Q: What chemical problem does this site pose?

A: The target, a bacterial CPXCG motif-containing cysteine-rich protein, mixes acidic side chains with nonpolar ones across its strands and loops. An antibody must accommodate the charges while covering the greasy surface between them. All structures here are computed, and every verdict on binding is a prediction from the modelled interface, with nothing measured.

Q: The target sequence is: MNELEERKKQCPYCGESIDILIDCSETHQNYIEDCPVCCQPITVDVTVSHEGEIAIVLFQENES

The starting antibody Fv is: VH: QVQLVQSGAEVKKPGSSVKVSCKASGGTFRNYQISWVRQAPGQGLEWMGGIYPISGKTNYAQKFQGRVTITADESTSTAYMELSSLRSEDTAVYYCARSEFGPIRRAFWGQGTLVTVSS VL: DIQMTQSPSSLSASVGDRVTITCRASQSISKLLNWYQQKPGKAPKLLIYAASSLQSGVPSRFSGSGSGTDFTLTISSLQPEDFATYYCQQRYSPVRTFGQGTKVEIK

Co-folded model of the target and the binder:
């Protein structure tokens, strides 16, 4: 497995601080994680710029 | 790579309980839901419940509410499913699974545990 | 709990046929629908997640579509190794549910 990084983010549903695992080997990823507190599905959007900067945005399931 | 290894087959009498273990290795245990799915001989897949080890939060299918208890032990990376008041129709293969969410986007399943309930 | 209804319950098809399996949810589940393949004596194998995303290592003849309540799994050209039972599973609700399964037999 490629190296995974952890980031703390707030759940977009309940606001609790949660650990998000990200894979920085791709320039763009979009996937689903569950909030372990409220159990709601979170859409995770990860973008890695050419400069190597990482942008992570969390959405509610019907949000974009 | 994540592996899920389950405890061995069991033969039980009606009215008793069974507890099946599922040990995870090769990945982060606390971050992912561990769920339990059973399959009776010749039948379809039936989701029973799941746990998020990091929070201890559980969710159970209505059919099993009150009979199933799912727990997790982070120190041993092991999840457990206990089903009480066993009946003959509980004879099935019980799987633990870690589903597709997260950046890996993979599902991992244990090898299955046959539980036979006979009088 | 969200009910998932698959159609058909079984089918027979020839190698090379296009096979379509449908799954209907009792309420909207957005795109949070998985497809699994299970062969006798084996644990299920994830084929498609998020309704249409193909799992790594799964042949491109498998595809999925749909959103909301109606979903479809398509095998564009059936191969002998595709003999199996296929299940949809919603993961929109914390209480997951599977469809009843579709058995695909190769003539």
């Amino acid at each position: 497995m490629n190296e995974l990084e952890e980031r703390k983010k707030q759940c977009p549903y309940c606001g609790e601080s949660i650990d998000i695992l990200i894979d920085c080997s791709e320039t763009h990823q979009n996937y689903i994680e569950d909030c372990p507190v409220c159990c709601q599905p979170i859409t995770v959007d990860v973008t890695v710029s050419h400069e190597g900067e990482i942008a992570i945005v969390l959405f509610q399931e019907n949000e974009s | 790579q994540v592996q899920l290894v389950q405890s061995g087959a069991e033969v039980k009498k009606p009215g008793s309980s069974v507890k099946v273990s599922c040990k995870a290795s090769g990945g982060t245990f606390r971050n992912y839901q561990i769920s339990w799915v059973r399959q009776a001989p010749g039948q379809g897949l039936e989701w029973m419940g799941g746990i998020y080890p990091i929070s201890g939060k559980t969710n159970y299918a209505q059919k099993f509410q009150g009979r199933v208890t799912i727990t997790a032990d982070e120190s041993t990376s092991t999840a457990y499913m206990e089903l009480s008041s066993l009946r003959s129709e509980d004879t099935a293969v019980y799987y633990c699974a870690r589903s597709e969410f997260g950046p890996i986007r993979r599902a991992f399943w244990g090898q299955g545990t046959l539980v036979t309930v006979s009088s | 709990d969200i009910q998932m209804t698959q159609s058909p319950s079984s089918l027979s098809a020839s190698v090379g046929d296009r096979v379509t399996i449908t799954c209907r949810a009792s309420q909207s589940i957005s795109k949070l629908l998985n497809w699994y393949q299970q062969k006798p004596g084996k644990a299920p194998k994830l084929l498609i997640y998020a309704a249409s995303s193909l799992q790594s290592g799964v042949p491109s003849r498998f595809s999925g579509s749909g959103s909301g309540t109606d979903f479809t799994l398509t095998i564009s050209s059936l191969q002998p190794e595709d003999f199996a039972t296929y299940y949809c599973q919603q993961r929109y609700s914390p209480v997951r549910t599977f469809g009843q399964g579709t058995k695909v037999e190769i003539k």

How are residues named?

A: H: and L: mark the antibody's heavy and light chains, and residues without a prefix belong to the target. Numbering is sequential along each chain, not an antibody scheme.

Q: What does H:Q33L/H:I54V do?

A: Predicted affinity rises, and this becomes the working design. In CDR-H1, H:Gln33 has no steady contact, whereas leucine grazes Asp34. In CDR-H2, valine rests against Pro36 just as isoleucine does. These small differences do not show which swap helps.

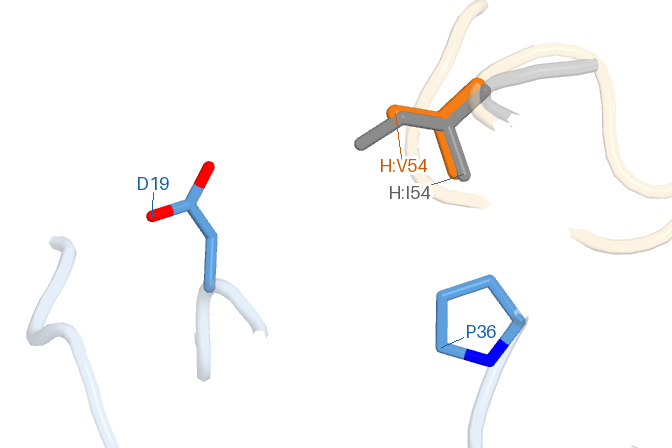
H:I54V near Asp19 and Pro36, with the old side chain gray, the new one orange and target residues blue, as in all close-ups. Only one of the repeated predictions is pictured each time, with dashes for its possible hydrogen bonds; only those that persist from model to model count as bonds in the text.

Q: And H:G102L/L:R96K?

A: Predicted binding is reduced. H:Gly102 in CDR-H3 makes a backbone-to-backbone hydrogen bond with Ile32, which leucine trades for contact with Leu21 and Ile22. Lysine keeps the salt bridge from L:Arg96 to Asp34. Neighbouring contacts rearrange too, so the leucine may be disturbing a loop shape that glycine allows.

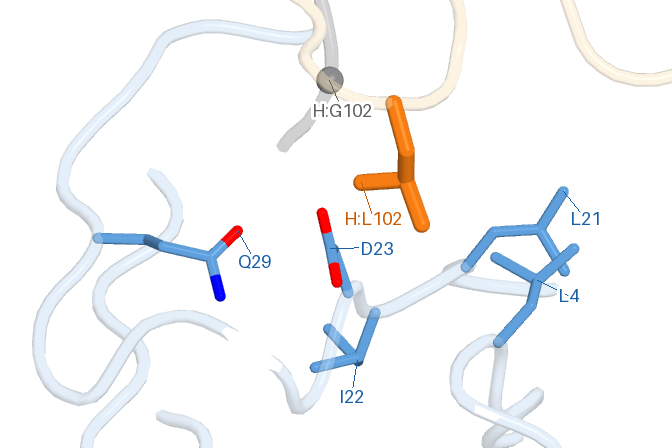
H:G102L near Leu21 and Ile22, with the old binder laid onto the new pose.

Q: How does H:S55Y/L:P94M fare?

A: It is far less likely to bind, by the model. H:Ser55 hydrogen-bonds to the backbone of Pro36, and L:Pro94 in CDR-L3 lies against Cys39. The variant has no reliable placement, so its contacts are unknown, but larger side chains may crowd this stretch of the target.

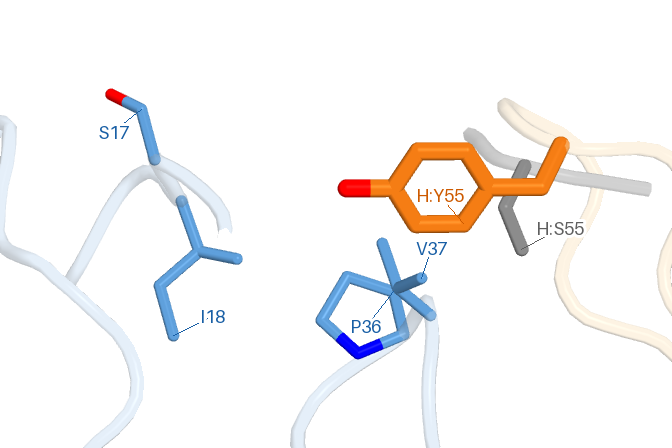
H:S55Y near Pro36 and Val37, laid onto the earlier design's pose.

Q: What about L:L32H/L:R91W?

A: Predicted affinity falls sharply, and the model cannot settle on a complex. L:Leu32 in CDR-L1 nestles against Ile32, Pro41 and Glu61, while L:Arg91 forms a salt bridge with Asp34. Histidine is more polar than leucine and tryptophan has no charge to pair, so either could be costly.

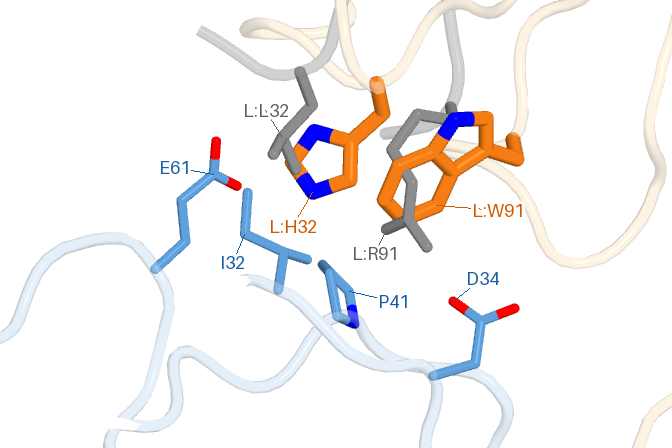
L:L32H/L:R91W with Ile32, Asp34, Pro41 and Glu61.

Q: And L:S30Y/L:L32D?

A: This is a much poorer predicted binder, with no trustworthy pose. L:Ser30 hydrogen-bonds to Glu61, a fit that tyrosine may be too long to reproduce. Aspartate in place of L:Leu32 would put a negative charge beside both that glutamate and nonpolar Ile32.

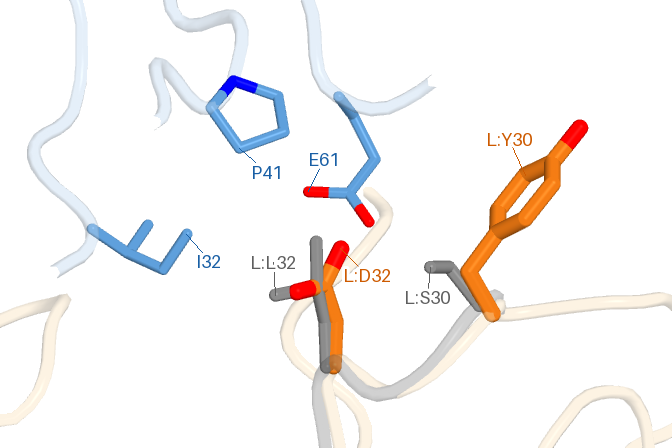
L:S30Y/L:L32D near Ile32, Pro41 and Glu61, laid onto the earlier design's pose.

Q: What comes of H:N31T/H:N59L/L:L32Y?

A: Predicted binding is greatly reduced. Threonine loses the contact of H:Asn31 with Leu21, while leucine sits more firmly against Cys39 than H:Asn59 does. Tyrosine keeps the same partners as L:Leu32. The contacts do not explain so large a drop.

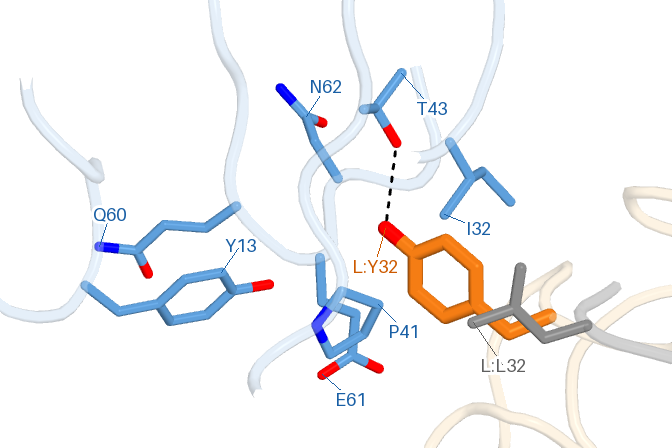
L:L32Y beside Ile32, Pro41 and Glu61.

Q: What does H:Y52L/H:P103N do?

A: Predicted affinity falls steeply, and the pose becomes uncertain. H:Tyr52 in CDR-H2 hydrogen-bonds to Asp34 and lies against Pro36 and Cys39, but leucine has no hydroxyl for that bond. H:Pro103 in CDR-H3 covers Leu4, Leu21, Ile22 and Tyr31, a largely nonpolar patch that may suit asparagine poorly.

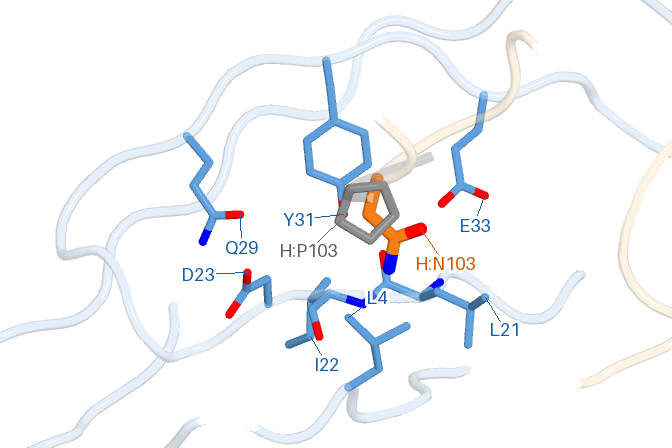
H:P103N near Leu4, Leu21, Ile22 and Tyr31, laid onto the earlier design's pose.

Q: And H:L33F/H:Y52R/H:G102Y?

A: By the model, it is much less likely to bind, and no dependable complex emerges. Arginine could in principle pair with Asp34, but lacks the ring that H:Tyr52 sets against Pro36. The other swaps add bulk where H:Leu33 skims Asp34 and H:Gly102 meets the backbone of Ile32, so crowding is also plausible.

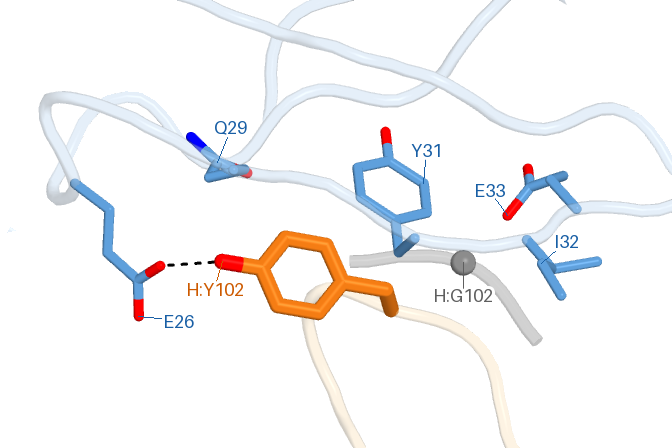
H:G102Y with Tyr31, Ile32 and Glu33.

Q: How about H:F101R/H:R105P in CDR-H3?

A: Predicted binding is essentially unchanged, so the working design stays. H:Phe101 leans on Glu33 and Asp34. Arginine instead forms a salt bridge with Glu33, hydrogen-bonds to the backbone of Asp19 and touches Leu21. Proline gives up the faint contacts of H:Arg105 with Asn30 and Tyr31. Meanwhile H:Asn31 and H:Tyr32 leave Leu21, so gains and losses may cancel.

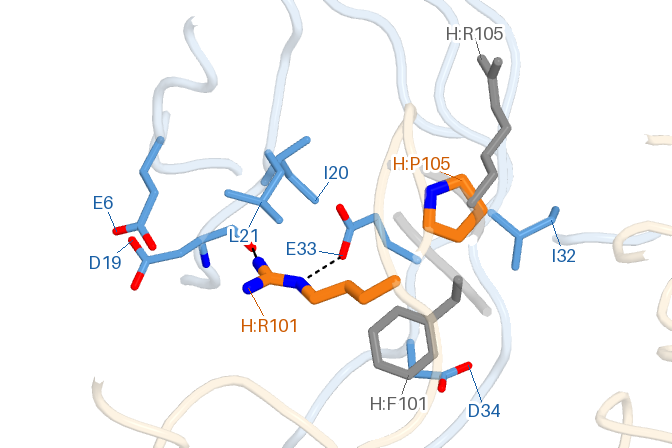
H:F101R/H:R105P with Asp19, Leu21, Glu33 and Asp34.

Q: What happens with H:Y52N/H:G102Y?

A: The result is a far poorer predicted binder that the model cannot place with confidence. Asparagine can hydrogen-bond, but is probably too short to span Asp34, Pro36 and Cys39 as H:Tyr52 does. Tyrosine also replaces the flexible H:Gly102 beside Ile32, so the blame cannot be divided.

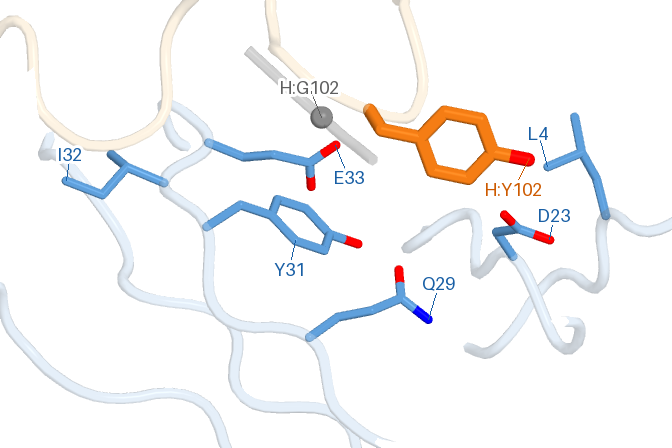
H:G102Y near Tyr31, Ile32 and Glu33.

Q: And H:Y52S/H:N59M/L:R91K?

A: Predicted affinity falls a long way, with no credible pose. Serine keeps a hydroxyl without tyrosine's reach, and lysine keeps a charge without arginine's broad hydrogen-bonding group, so both could loosen the hold on Asp34. Methionine adds length where H:Asn59 only brushes Cys39.

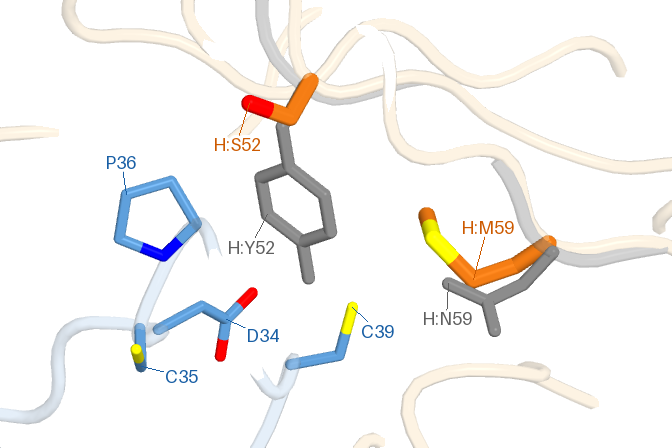
H:Y52S/H:N59M near Asp34, Pro36 and Cys39, laid onto the earlier design's pose.

Q: What about H:Y52M/H:S55A?

A: Predicted binding is strongly reduced. Methionine still touches Asp34, Pro36 and Cys39, but the tyrosine's hydrogen bond to Asp34 is gone. Alanine loses the serine's bond to the Pro36 backbone and only skims Pro36 and Val37. A new salt bridge from H:Arg30 to Glu6 does not compensate. This suggests that the hydroxyls matter, though their separate shares are unknown.

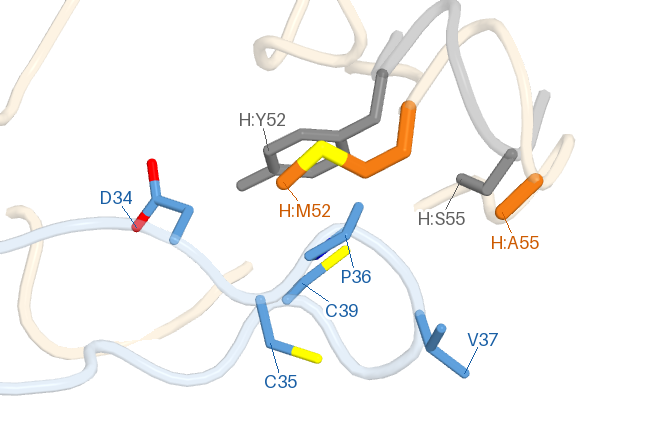
H:Y52M/H:S55A with Asp34, Pro36, Val37 and Cys39.

Q: How does H:P103R/H:R105P fare?

A: It is more likely to bind, by the model, and becomes the working design. The pose shifts. Where H:Pro103 covers the patch around Leu21, arginine reaches Glu26 and Gln29, while H:Pro105 has no steady contact. H:Asn31 moves from Leu21 to Pro36 and hydrogen-bonds to the backbone of Asp34. The bond from H:Gly102 to Ile32 disappears, so it is evidently dispensable in this pose. H:R105P also occurs in the design with unchanged predicted binding, which hints at a role for H:Arg103 without isolating it.

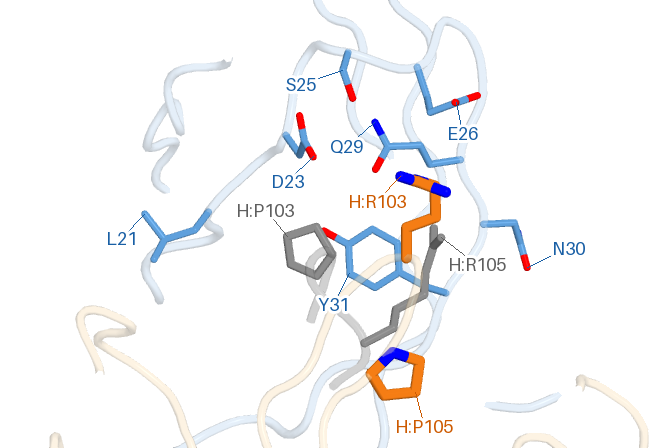
H:P103R/H:R105P with Leu21, Glu26, Gln29 and Tyr31.

Q: What does H:F101Y/H:R103N do from there?

A: Predicted affinity falls heavily. Tyrosine leaves the phenylalanine's place against Glu33 and Asp34 and just grazes Ile32. Asparagine touches Tyr31 but no longer Glu26 or Gln29, perhaps for lack of reach. H:Asn31 also loses Asp34 and Pro36, so the disturbance spreads beyond CDR-H3.

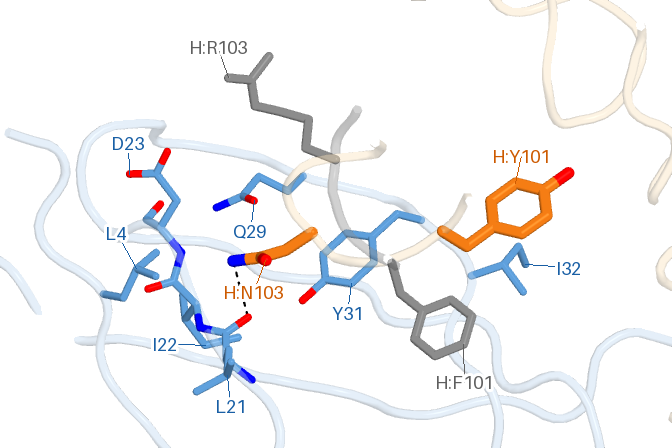
H:F101Y/H:R103N with Gln29, Tyr31 and Ile32.

Q: And H:Y52R/H:R103H/L:R91I?

A: This design is far less likely to bind, by the model, and its placement is unresolved. The swaps remove both H:Tyr52 and L:Arg91 from Asp34, and shorten the side chain facing Glu26 and Gln29. With so much altered at Asp34, little can be inferred about the histidine.

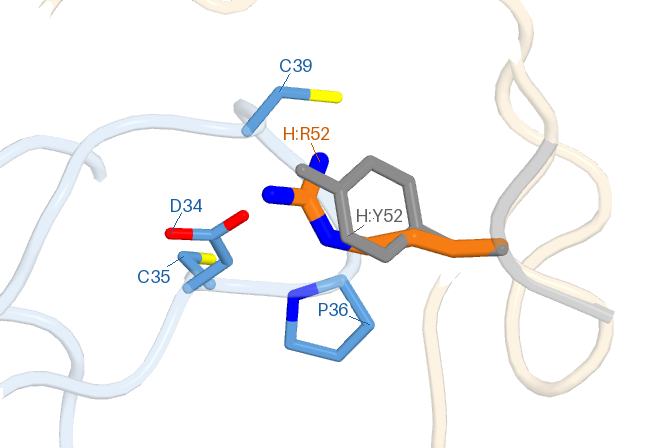
H:Y52R near Asp34, Pro36 and Cys39, laid onto the earlier design's pose.

Q: What comes of H:R30S/H:N31D/H:S55A?

A: Predicted binding is much reduced. Serine abandons the salt bridges that H:Arg30 makes with Glu6 and Asp19 in the working design. Aspartate loses the hydrogen bond from H:Asn31 to the Asp34 backbone, and alanine loses the serine's bond to Pro36. Making CDR-H1 more negative probably suits this acidic surface badly. H:Gly102 regains its bond to Ile32, but that is not enough.

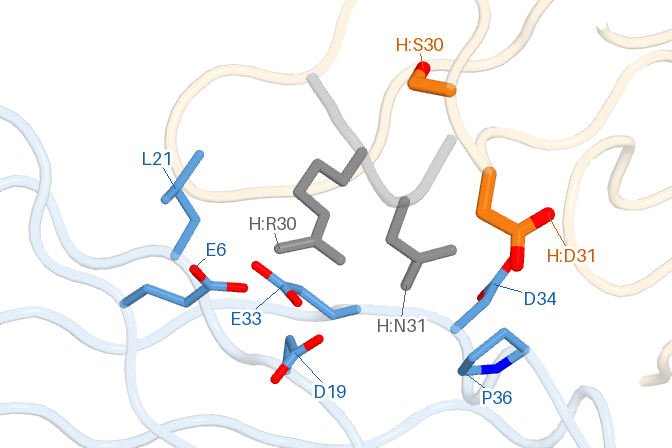
H:R30S/H:N31D with Glu6, Asp19, Asp34 and Pro36.

Q: How about H:N59D/L:Y92H/L:P94L?

A: It is a far poorer predicted binder, without a convincing pose. H:Asn59 and L:Pro94 both touch Cys39, the former lightly, and L:Tyr92 rests against Glu61. An added negative charge or the loss of proline's rigidity could be responsible, but no new contacts are available to judge by.

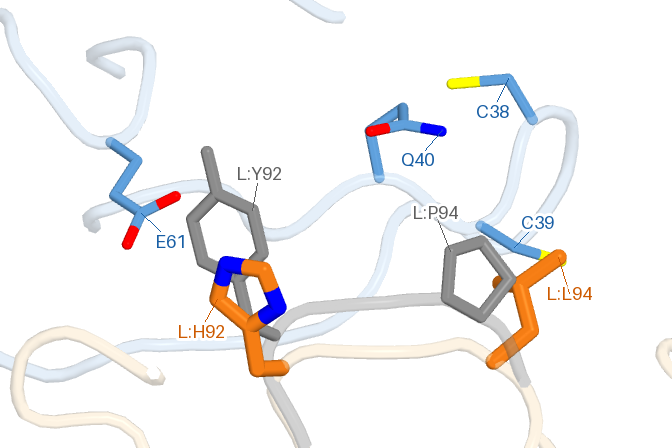
L:Y92H/L:P94L with Cys39, Gln40 and Glu61.

Q: And H:R103Y/H:A107M/L:Y92L?

A: Predicted binding is improved, and this becomes the working design. H:Tyr103 keeps the arginine's contacts with Glu26 and Gln29 and adds Tyr31, plausibly because a ring offers a broader surface. Neither alanine nor methionine at H:107 steadily touches the target. L:Leu92 only brushes Pro41 and Glu61, where tyrosine sits firmly against Glu61. H:Tyr103 is the most visible gain, but the swaps are not tested separately.

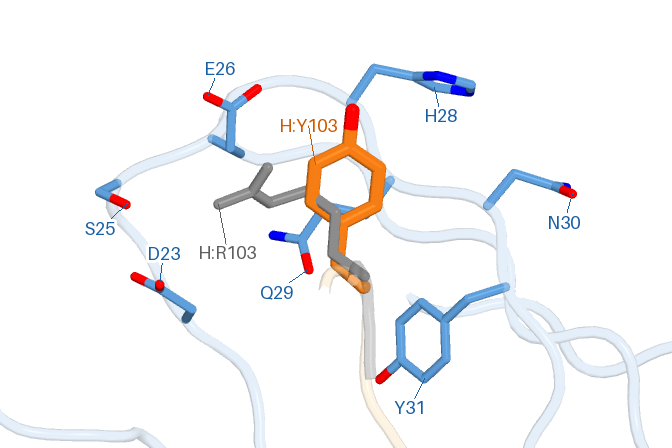
H:R103Y with Glu26, Gln29 and Tyr31.

Q: Which design is best overall?

A: That one, carrying H:Q33L/H:I54V/H:P103Y/H:R105P/H:A107M/L:Y92L. It is a far better predicted binder than the start, and its interface is modelled with confidence.

Its sequence is: VH: QVQLVQSGAEVKKPGSSVKVSCKASGGTFRNYLISWVRQAPGQGLEWMGGIYPVSGKTNYAQKFQGRVTITADESTSTAYMELSSLRSEDTAVYYCARSEFGYIPRMFWGQGTLVTVSS VL: DIQMTQSPSSLSASVGDRVTITCRASQSISKLLNWYQQKPGKAPKLLIYAASSLQSGVPSRFSGSGSGTDFTLTISSLQPEDFATYYCQQRLSPVRTFGQGTKVEIK

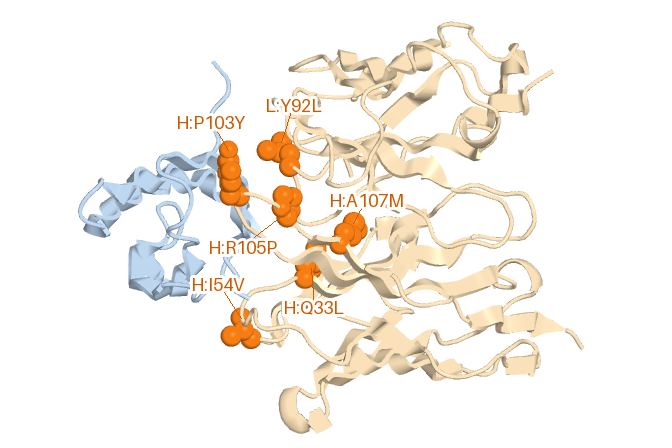
The whole final complex, with the target pale blue, the binder pale orange and side chains that differ from the start as orange spheres.

Q: What does this target want from a binder?

A: The predictions favor surrounding Asp34 with positive charge from L:Arg91 and L:Arg96 and a hydrogen bond from H:Tyr52, whose ring also covers Pro36 and Cys39. They favor compact hydrogen-bonding side chains at H:Asn31, for Glu33 and the Asp34 backbone, at H:Ser55, for the Pro36 backbone, and at L:Ser30, for Glu61.

Nonpolar contact comes from H:Val54 on Pro36, L:Pro94 on Cys39, L:Leu32 on Ile32 and Pro41, and H:Phe101 alongside Glu33 and Asp34. At H:103, a large side chain reaching Glu26 and Gln29 does well, with tyrosine also meeting Tyr31.

The predictions argue against adding acidic residues at the interface, enlarging H:Gly102, or replacing H:Tyr52, H:Ser55, L:Leu32 or L:Arg91. Every design combines swaps, so these are patterns across designs and do not prove the effect of any single residue.